# Side-chain swaps in an antibody against an ASCH domain protein

The antibody Fv covered a surface of helices, strands and loops on an ASCH domain-containing protein from Bacillota, where hydrophobic side chains lay among glutamates and histidines. All structures and outcomes here were computed, so they are plausible predictions that no experiment has checked.

Target sequence: MKEQQMWREFISAHPEYQNKTYQAWSYGVEPDELARLTIENIKTATASAFEEYALENEALPEEGELNIILDANEEAVCITKTIKVTVIPFIEVSNEHAYKEGEGDRSLHYWRAVHKDFFNQSYTKKGLTFHEHIPVVCEEFEVIYK

Starting Fv: VH: EVQLVQSGAEVKKPGASVKVSCKASGYDFTDRNVYWVRQAPGQGLEWIGEILPEEGTTNFNEKFKSRATLTVDTSTSTAYLELSSLRSEDTAVYYCARMGVDDYWGQGTLVTVSS VL: DIQMTQSPSSLSASVGDRVTITCKASQNIDFAVAWFQQKPGKAPKGLIYSARLLASGVPSRFSGSGSGTDFTLTISSLQPEDFATYYCQQFLSEPWTFGQGTKVEIK

Predicted structure:
């Protein structure tokens, strides 16, 4: 189903959200797998680079924001609600956050390796230099509809 | 709440060593670097080094590398700065800190080096 | 080492004034600058991280801007509690170096 249909079903079941807005997007890497992990409550967190929001003049994620997660075919999979947003240096991202991201063996070691590569590529593309003290926007979320 | 509590003031003679402790509470000590910064009387701030407690990995300001030792005891959530071969210009307030977007500092430890 | 040079080294201002402090890096540091406030006898307190990210609990009258080599801390309307010394610090490359400080005094 498309995100607009999922939203209509959701607010019909939960009218308290009828005046809220949402964003719809798919994960940038492995969208079907990460969406599956999200529905299964294995992936309950994500991370992004603060300085990329700053370059694009975009607002940071906020608690209470609603997102519709799309699969690789842009079909709606679930609705998530942002529970917590913290901004911390990359090197200080916790074991707990890495576990909540649900990727690989869920270890901090795996998380750092994958995200170091990911942020380094995205930073280079924008003319920035990755370093281990960049501020990382850590979001926790829960599935509220599927 | 995050707290960093440092050991008390020290008076040392030139050539001695000093060891300053910094006990952390209110967060997972192994997830955060501990920074050491000093401030001589009437002067600005000077970074000494940092330690990541998880691995014990250290980075030093080269100025201090030959005389400074940073250690942690994860069982007590305590970081230590040891500075050897003290001179009068080492007289300063020594701070430990958990740096980042939100920072937390110890109360400072005055080390006085005089003959 | 990356040198951080603050201007001015001191200034006098009145409550309600707009205060601007600049910090220049000796080489490009992207956004890797933090700003700290320090009152006499107290530990420093972080205000701004990565040029413009406001720390929790810091009043919105504080703002940071700049990238590359030129950075600015602005206090839009100075309050009595803002009379302090302000430091910038770079954290792109070791050693993490501080500016020499800017003392903001009552006029």
């Amino acid at each position: 189903m498309k995100e607009q249909q999922m939203w209509r079903e959701f607010i019909s079941a939960h009218p308290e959200y009828q005046n809220k807005t949402y964003q719809a997007w798919s994960y940038g890497v492995e969208p079907d797998e990460l969406a599956r992990l999200t529905i299964e409550n294995i992936k309950t967190a994500t991370a992004s680079a603060f300085e990329e929001y700053a370059l694009e003049n975009e607002a940071l994620p906020e608690e209470g924001e609603l997102n519709i997660i799309l699969d690789a075919n842009e079909e709606a999979v679930c609705i998530t609600k942002t529970i917590k947003v913290t901004v911390i240096p990359f090197i200080e991202v916790s074991n707990e956050h890495a576990y909540k991201e649900g990727e690989g063996d869920r270890s901090l070691h795996y998380w750092r390796a994958v995200h170091k590569d990911f942020f380094n590529q995205s930073y280079t593309k924008k003319g920035l230099t990755f370093h281990e003290h960049i501020p990382v926007v850590c979001e926790e979320f829960e599935v509220i509809y599927k | 709440e995050v707290q960093l509590v440092q050991s008390g003031a020290e008076v040392k003679k030139p050539g001695a060593s000093v060891k300053v402790s910094c006990k952390a509470s209110g967060y997972d000590f192994t997830d955060r670097n501990v920074y050491w910064v000093r401030q001589a009387p009437g002067q600005g701030l000077e970074w000494i080094g940092e330690i990541l407690p998880e691995e014990g990995t250290t980075n030093f300001n080269e100025k201090f590398k030959s005389r400074a030792t940073l250690t942690v005891d994860t069982s007590t959530s305590t970081a230590y700065l040891e500075l050897s071969s003290l001179r009068s210009e080492d007289t300063a307030v020594y701070y430990c800190a958990r740096m980042g977007v939100d920072d937390y500092w110890g109360q400072g430890t005055l080390v006085t080096v005089s003959s | 080492d990356i040198q951080m040079t603050q201007s001015p080294s001191s200034l006098s201002a009145s409550v309600g004034d707009r205060v601007t402090i600049t910090c220049k890096a000796s080489q490009n540091i992207d956004f890797a600058v933090a700003w700290f406030q320090q009152k006499p006898g107290k530990a420093p307190k972080g205000l701004i991280y990565s040029a413009r990210l406001l720390a929790s609990g810091v009043p919105s009258r504080f703002s940071g801007s700049g990238s590359g080599t030129d950075f600015t801390l602005t206090i839009s309307s100075l309050q009595p509690e803002d009379f302090a010394t302000y430091y910038c610090q770079q954290f792109l490359s070791e050693p993490w170096t501080f500016g020499q400080g800017t003392k903001v005094e009552i006029k």

Numbering runs sequentially along each chain. Binder residues are marked VH or VL, and unmarked residues belong to the target.

## 1. VH Arg32 to Lys, VL Tyr49 to Asp

Judged against the starting design, the first running best, this mutant's predicted hold was far looser. VH Lys32 still lay against Glu92, but a bond to its backbone replaced the salt bridge. VL Asp49 lost tyrosine's hydrogen bond to the His133 backbone and only grazed Pro135. New hydrogen bonds elsewhere apparently could not compensate.

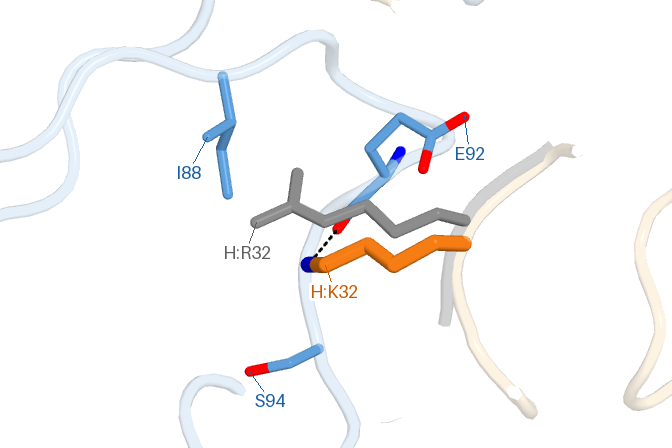
VH Arg32 to Lys near Ile88, Glu92 and Ser94, with the old side chain gray, the new one orange and target residues blue. Dashes in these pictures mark polar contacts in a single prediction; the description keeps to bonds found in a majority of the models.

## 2. VH Gly100 to Asp, VL Phe91 to Trp

Upon these swaps, the complex was predicted to form much less readily. VL Phe91 had rested against His131 and His133, and VH Gly100 had brushed Pro89. The mutant could not be placed reliably, leaving no new contacts to explain the result.

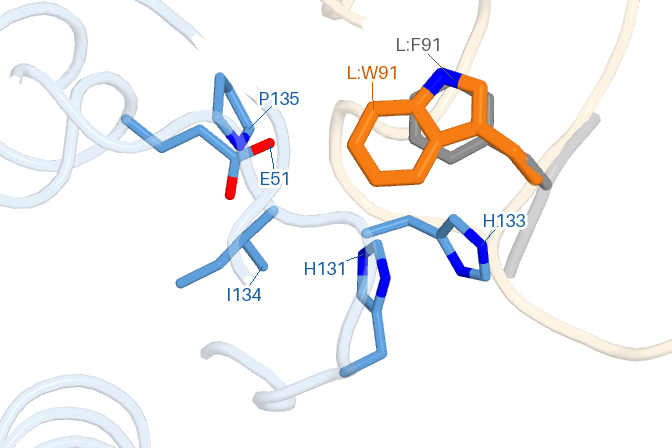
VL Phe91 to Trp, laid onto the earlier design's pose, near Glu51, His131 and His133.

## 3. VH Tyr35 to Asp, VL Phe31 to Lys

With this pair, predicted affinity worsened. VH Asp35 lost tyrosine's hydrogen bond to His133. VL Lys31 formed a salt bridge with Glu51 but gave up phenylalanine's packing against Leu55 and Leu128. A charge pair was perhaps a poor trade for covering two leucines.

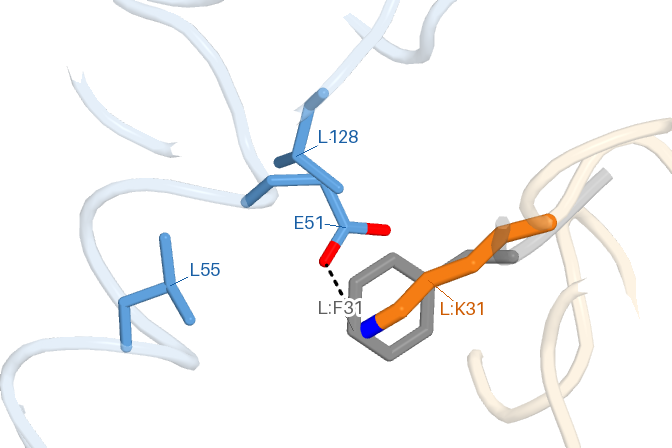
VL Phe31 to Lys near Glu51, Leu55 and Leu128.

## 4. VH Asn33 to Arg, VH Glu50 to Asp

These swaps left the binder's expected affinity about the same. VH Arg33, like asparagine, only skimmed Ile91 and Glu92, forming no salt bridge. The shorter VH Asp50 lost a faint contact with His133. VH Tyr35's hydrogen bond to His133 also vanished, suggesting it was dispensable.

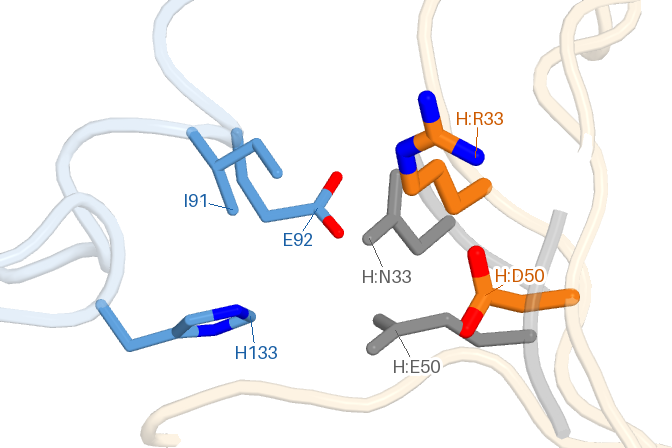
VH Asn33 to Arg and VH Glu50 to Asp near Ile91, Glu92 and His133.

## 5. VL Ala32 to Asn

Against the running best, this mutant's modelled hold was firmer. Alanine had scarcely reached His131, whereas asparagine hydrogen-bonded to both His131 and Glu51. The modestly larger side chain probably filled a gap, outweighing contacts lost by VL Phe31, VL Tyr49 and VL Phe91 and the approach of VL Asp30 to the like-charged Glu51. The swap was kept.

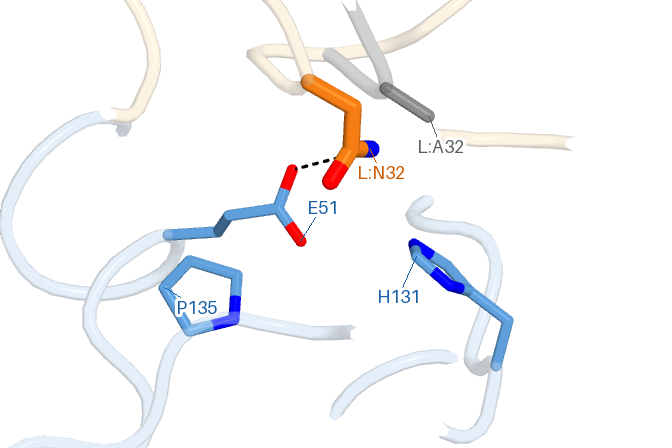
VL Ala32 to Asn near Glu51, His131 and Pro135.

## 6. VH Asn33 to Leu, VL Trp96 to Phe

After these swaps, the complex was expected to form more readily. VH Leu33 kept the hydrogen bond from its own backbone to Glu92 and added packing against Ile91, a natural hydrophobic partner. VL Phe96 lay against His133 as tryptophan had. Both were carried forward, though their separate contributions remained unknown.

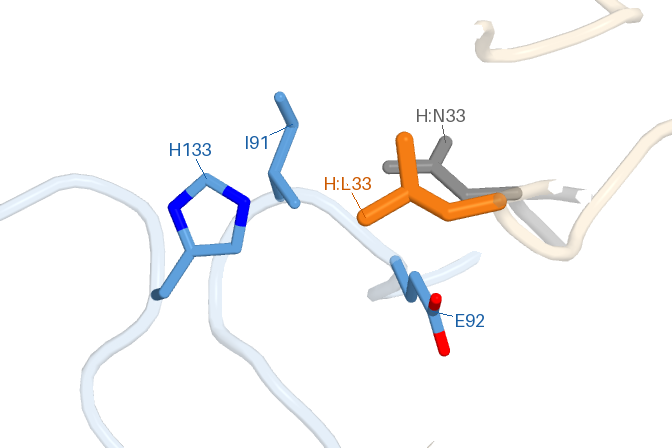
VH Asn33 to Leu near Ile91, Glu92 and His133.

## 7. VL Leu53 to Val

Here, computed affinity worsened. Leucine had spanned Phe50 and Val87, while the shorter valine reached only Phe50. VL Tyr49 picked up packing against Val87 and Pro135, but leucine's reach across this hydrophobic patch seemed to matter more.

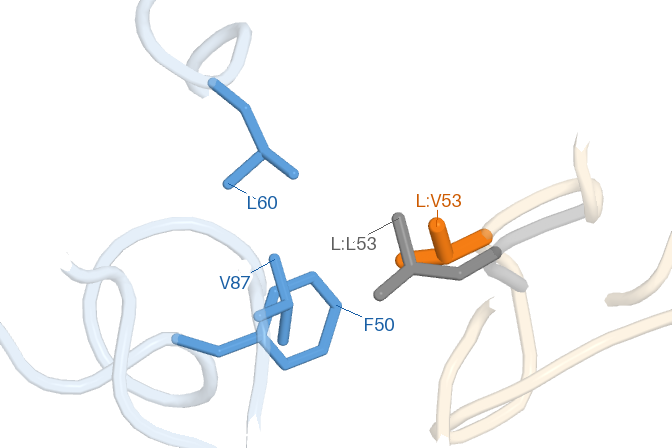
VL Leu53 to Val near Phe50, Leu60 and Val87.

## 8. VL Asn32 to His, VL Arg52 to Lys

Together, these swaps greatly decreased predicted affinity. VL His32 kept the hydrogen bond to Glu51 and met Ile134, but lost the bond to His131. VL Arg52 had lain against Phe50 and Ala54 and hydrogen-bonded to Asn57, whereas lysine merely brushed Ala54. Either loss could have been responsible.

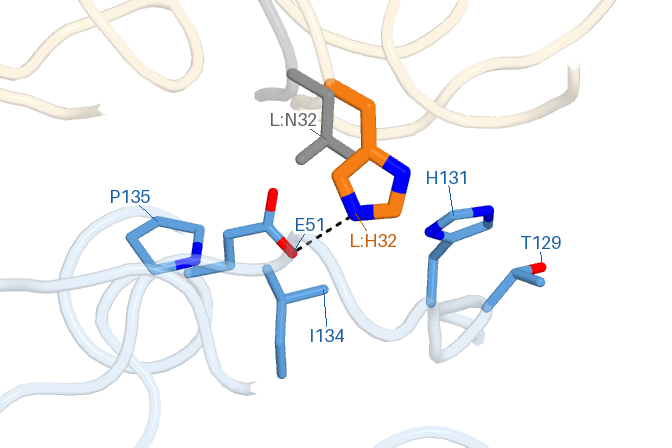
VL Asn32 to His near Glu51, His131 and Ile134.

## 9. VL Phe91 to Arg, VL Phe96 to Asp

Compared with the running best, this mutant's predicted grip was far looser. VL Phe96 had rested on His133, with VL Phe91 lightly touching His131, His133 and Pro135. No trustworthy pose emerged, so the idea that charges suited this spot less than aromatic rings remained a guess.

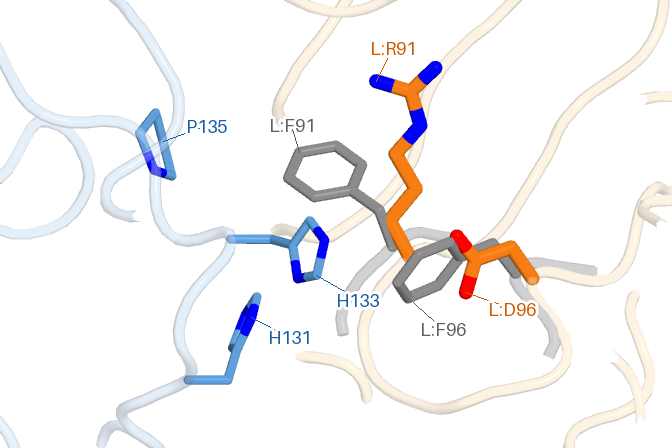
VL Phe91 to Arg and VL Phe96 to Asp near His131, His133 and Pro135.

## 10. VH Thr57 to Ser, VL Phe91 to Ser

Upon these swaps, the modelled complex formed less readily. Neither residue at VH 57 made lasting contact. VL Ser91 still grazed the histidines but no longer Pro135, and VH Val101 slipped off Val87. These small shifts offered no clear explanation.

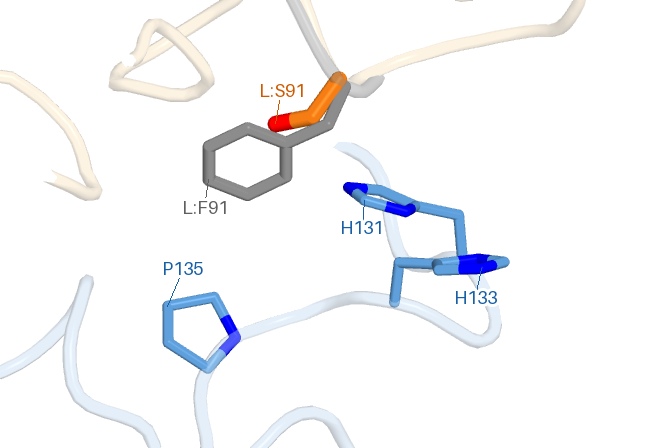
VL Phe91 to Ser near His131, His133 and Pro135.

## 11. VH Glu55 to Gln, VL Arg52 to Leu

For this pair, predicted affinity improved. VH Gln55 gave up a salt bridge with Arg112. VL Leu52 lost the hydrogen bond to Asn57 but stayed against Phe50 and Ala54. Leucine may have suited that nonpolar surface better than a charged group, though no new contact explained the gain. Both swaps joined the running best.

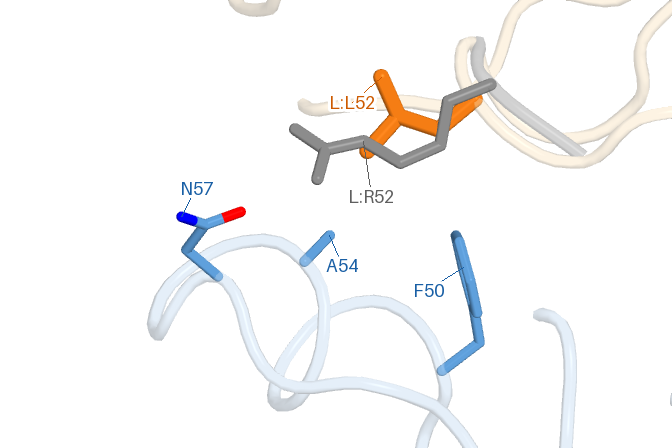
VL Arg52 to Leu near Phe50, Ala54 and Asn57.

## 12. VH Val101 to Glu, VL Leu92 to Phe

These swaps increased the binder's expected affinity. VL Phe92 covered Thr129 and His131, where leucine had covered only Thr129, so the broader ring plausibly helped. VH Glu101 traded valine's packing against Val87 for glancing contacts with Thr86 and Val87, while VL Tyr49 settled against Val87. Both were kept, without either being tested alone.

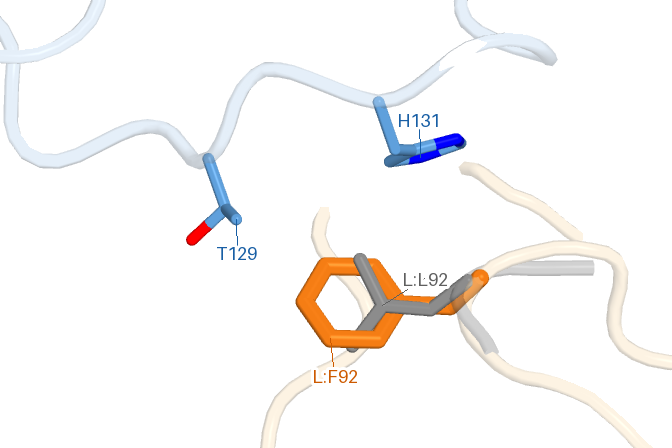
VL Leu92 to Phe near Thr129 and His131.

## 13. VH Glu54 to Thr, VL Asn32 to Val

Judged against the running best, the predicted hold was neither firmer nor looser. VH Thr54 lost a hydrogen bond to Asn95. VL Val32 replaced the bonds to Glu51 and His131 with packing against His131. Filling this space may therefore have mattered as much as hydrogen bonding. Neither swap was kept.

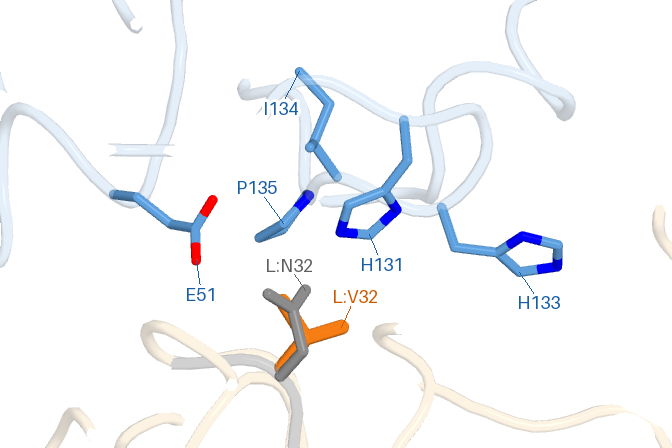
VL Asn32 to Val near Glu51, His131 and His133.

## 14. VL Phe92 to Pro

With this swap, the complex was predicted to form less readily. Proline kept contact with His131 but lost Thr129. Like the earlier leucine, it met only one of the pair, suggesting that spanning both was useful. Its constrained backbone may also have altered the loop.

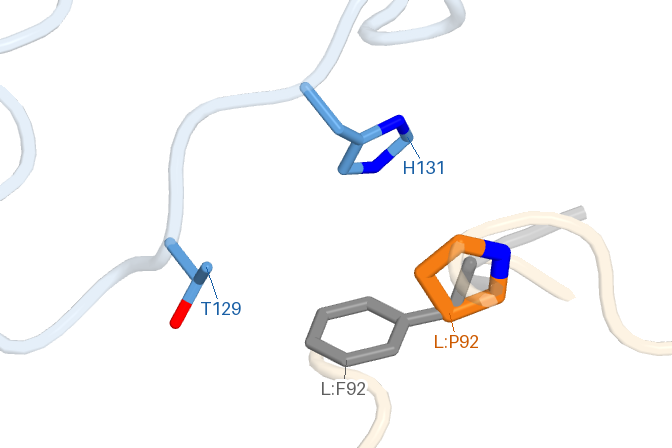
VL Phe92 to Pro near Thr129 and His131.

## 15. VL Val33 to Leu, VL Phe91 to Ser

Computed affinity was roughly maintained. Neither residue at VL 33 engaged the target, and VL Ser91 brushed His131 and His133 as phenylalanine had. Unlike in mutant 10, serine brought no evident cost, so the partner swap or the changed surroundings probably mattered. The running best stood.

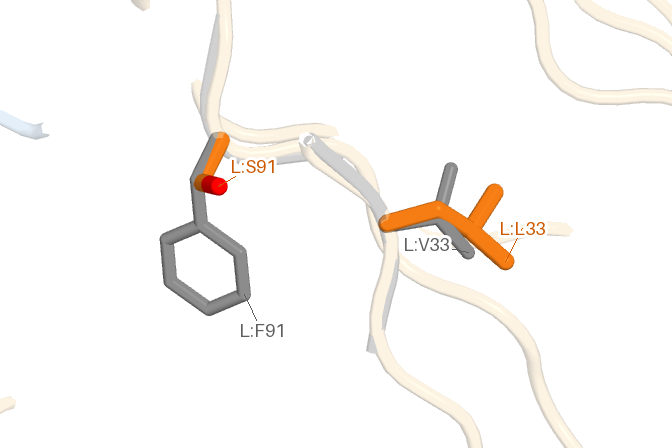
VL Phe91 to Ser and VL Val33 to Leu, with no target residue close enough to be drawn.

## 16. VH Gln55 to Asp, VH Gly100 to Met

These swaps did not appreciably alter predicted affinity. VH Gln55 had grazed Leu108, whereas aspartate restored a salt bridge with Arg112. VH Met100 reached Pro89, where glycine had made no lasting contact. The added contacts brought no net benefit, and neither swap was kept.

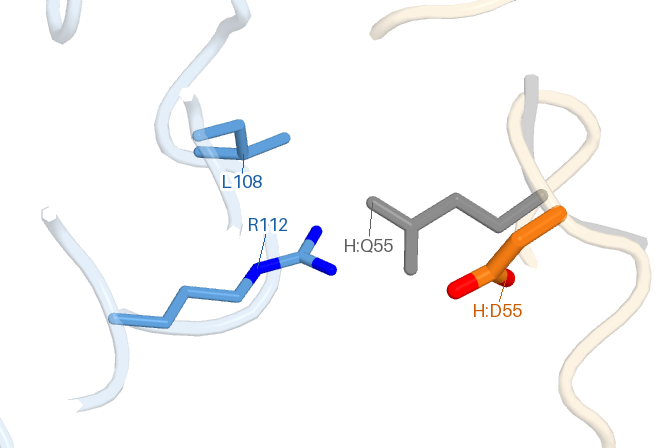
VH Gln55 to Asp near Leu108 and Arg112.

## What the predictions favored

The best design was mutant 12, which had a confidently modelled interface and was predicted to bind far better than the start. It carried VH Leu33, Gln55 and Glu101, and VL Asn32, Leu52, Phe92 and Phe96.

Its sequence: VH: EVQLVQSGAEVKKPGASVKVSCKASGYDFTDRLVYWVRQAPGQGLEWIGEILPEQGTTNFNEKFKSRATLTVDTSTSTAYLELSSLRSEDTAVYYCARMGEDDYWGQGTLVTVSS VL: DIQMTQSPSSLSASVGDRVTITCKASQNIDFNVAWFQQKPGKAPKGLIYSALLLASGVPSRFSGSGSGTDFTLTISSLQPEDFATYYCQQFFSEPFTFGQGTKVEIK

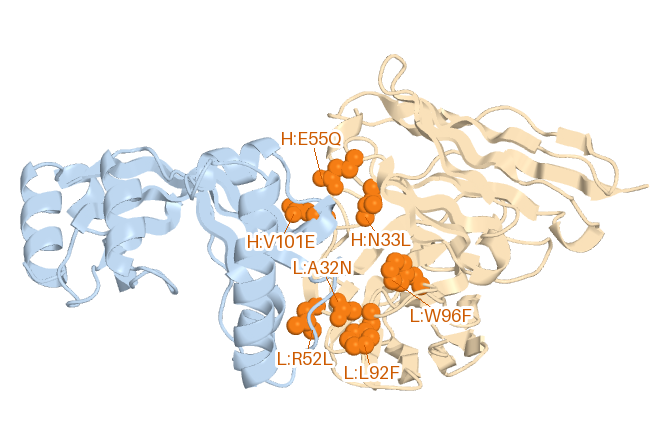
The whole final complex, with the target pale blue, the binder pale orange and side chains that differ from the start as orange spheres.

The predictions favored hydrophobic cover: leucines at VL 52 and VL 53 over Phe50 and Val87, VL Phe31 against Leu55, and VH Leu33 against Ile91. Around the histidines, they favored aromatic rings at VL 92 and VL 96, and a compact side chain larger than alanine at VL 32, with asparagine best supported. VH Arg32 paired with Glu92 and VL Tyr49 against Val87 also appeared worth keeping, while a salt bridge to Arg112 seemed optional.

The clearest swaps to avoid were those that shortened reach, VL Leu53 to Val and VL Phe92 to Pro. The predictions also disfavored putting charges in place of the interface's aromatic rings, although those swaps were only ever tested in pairs.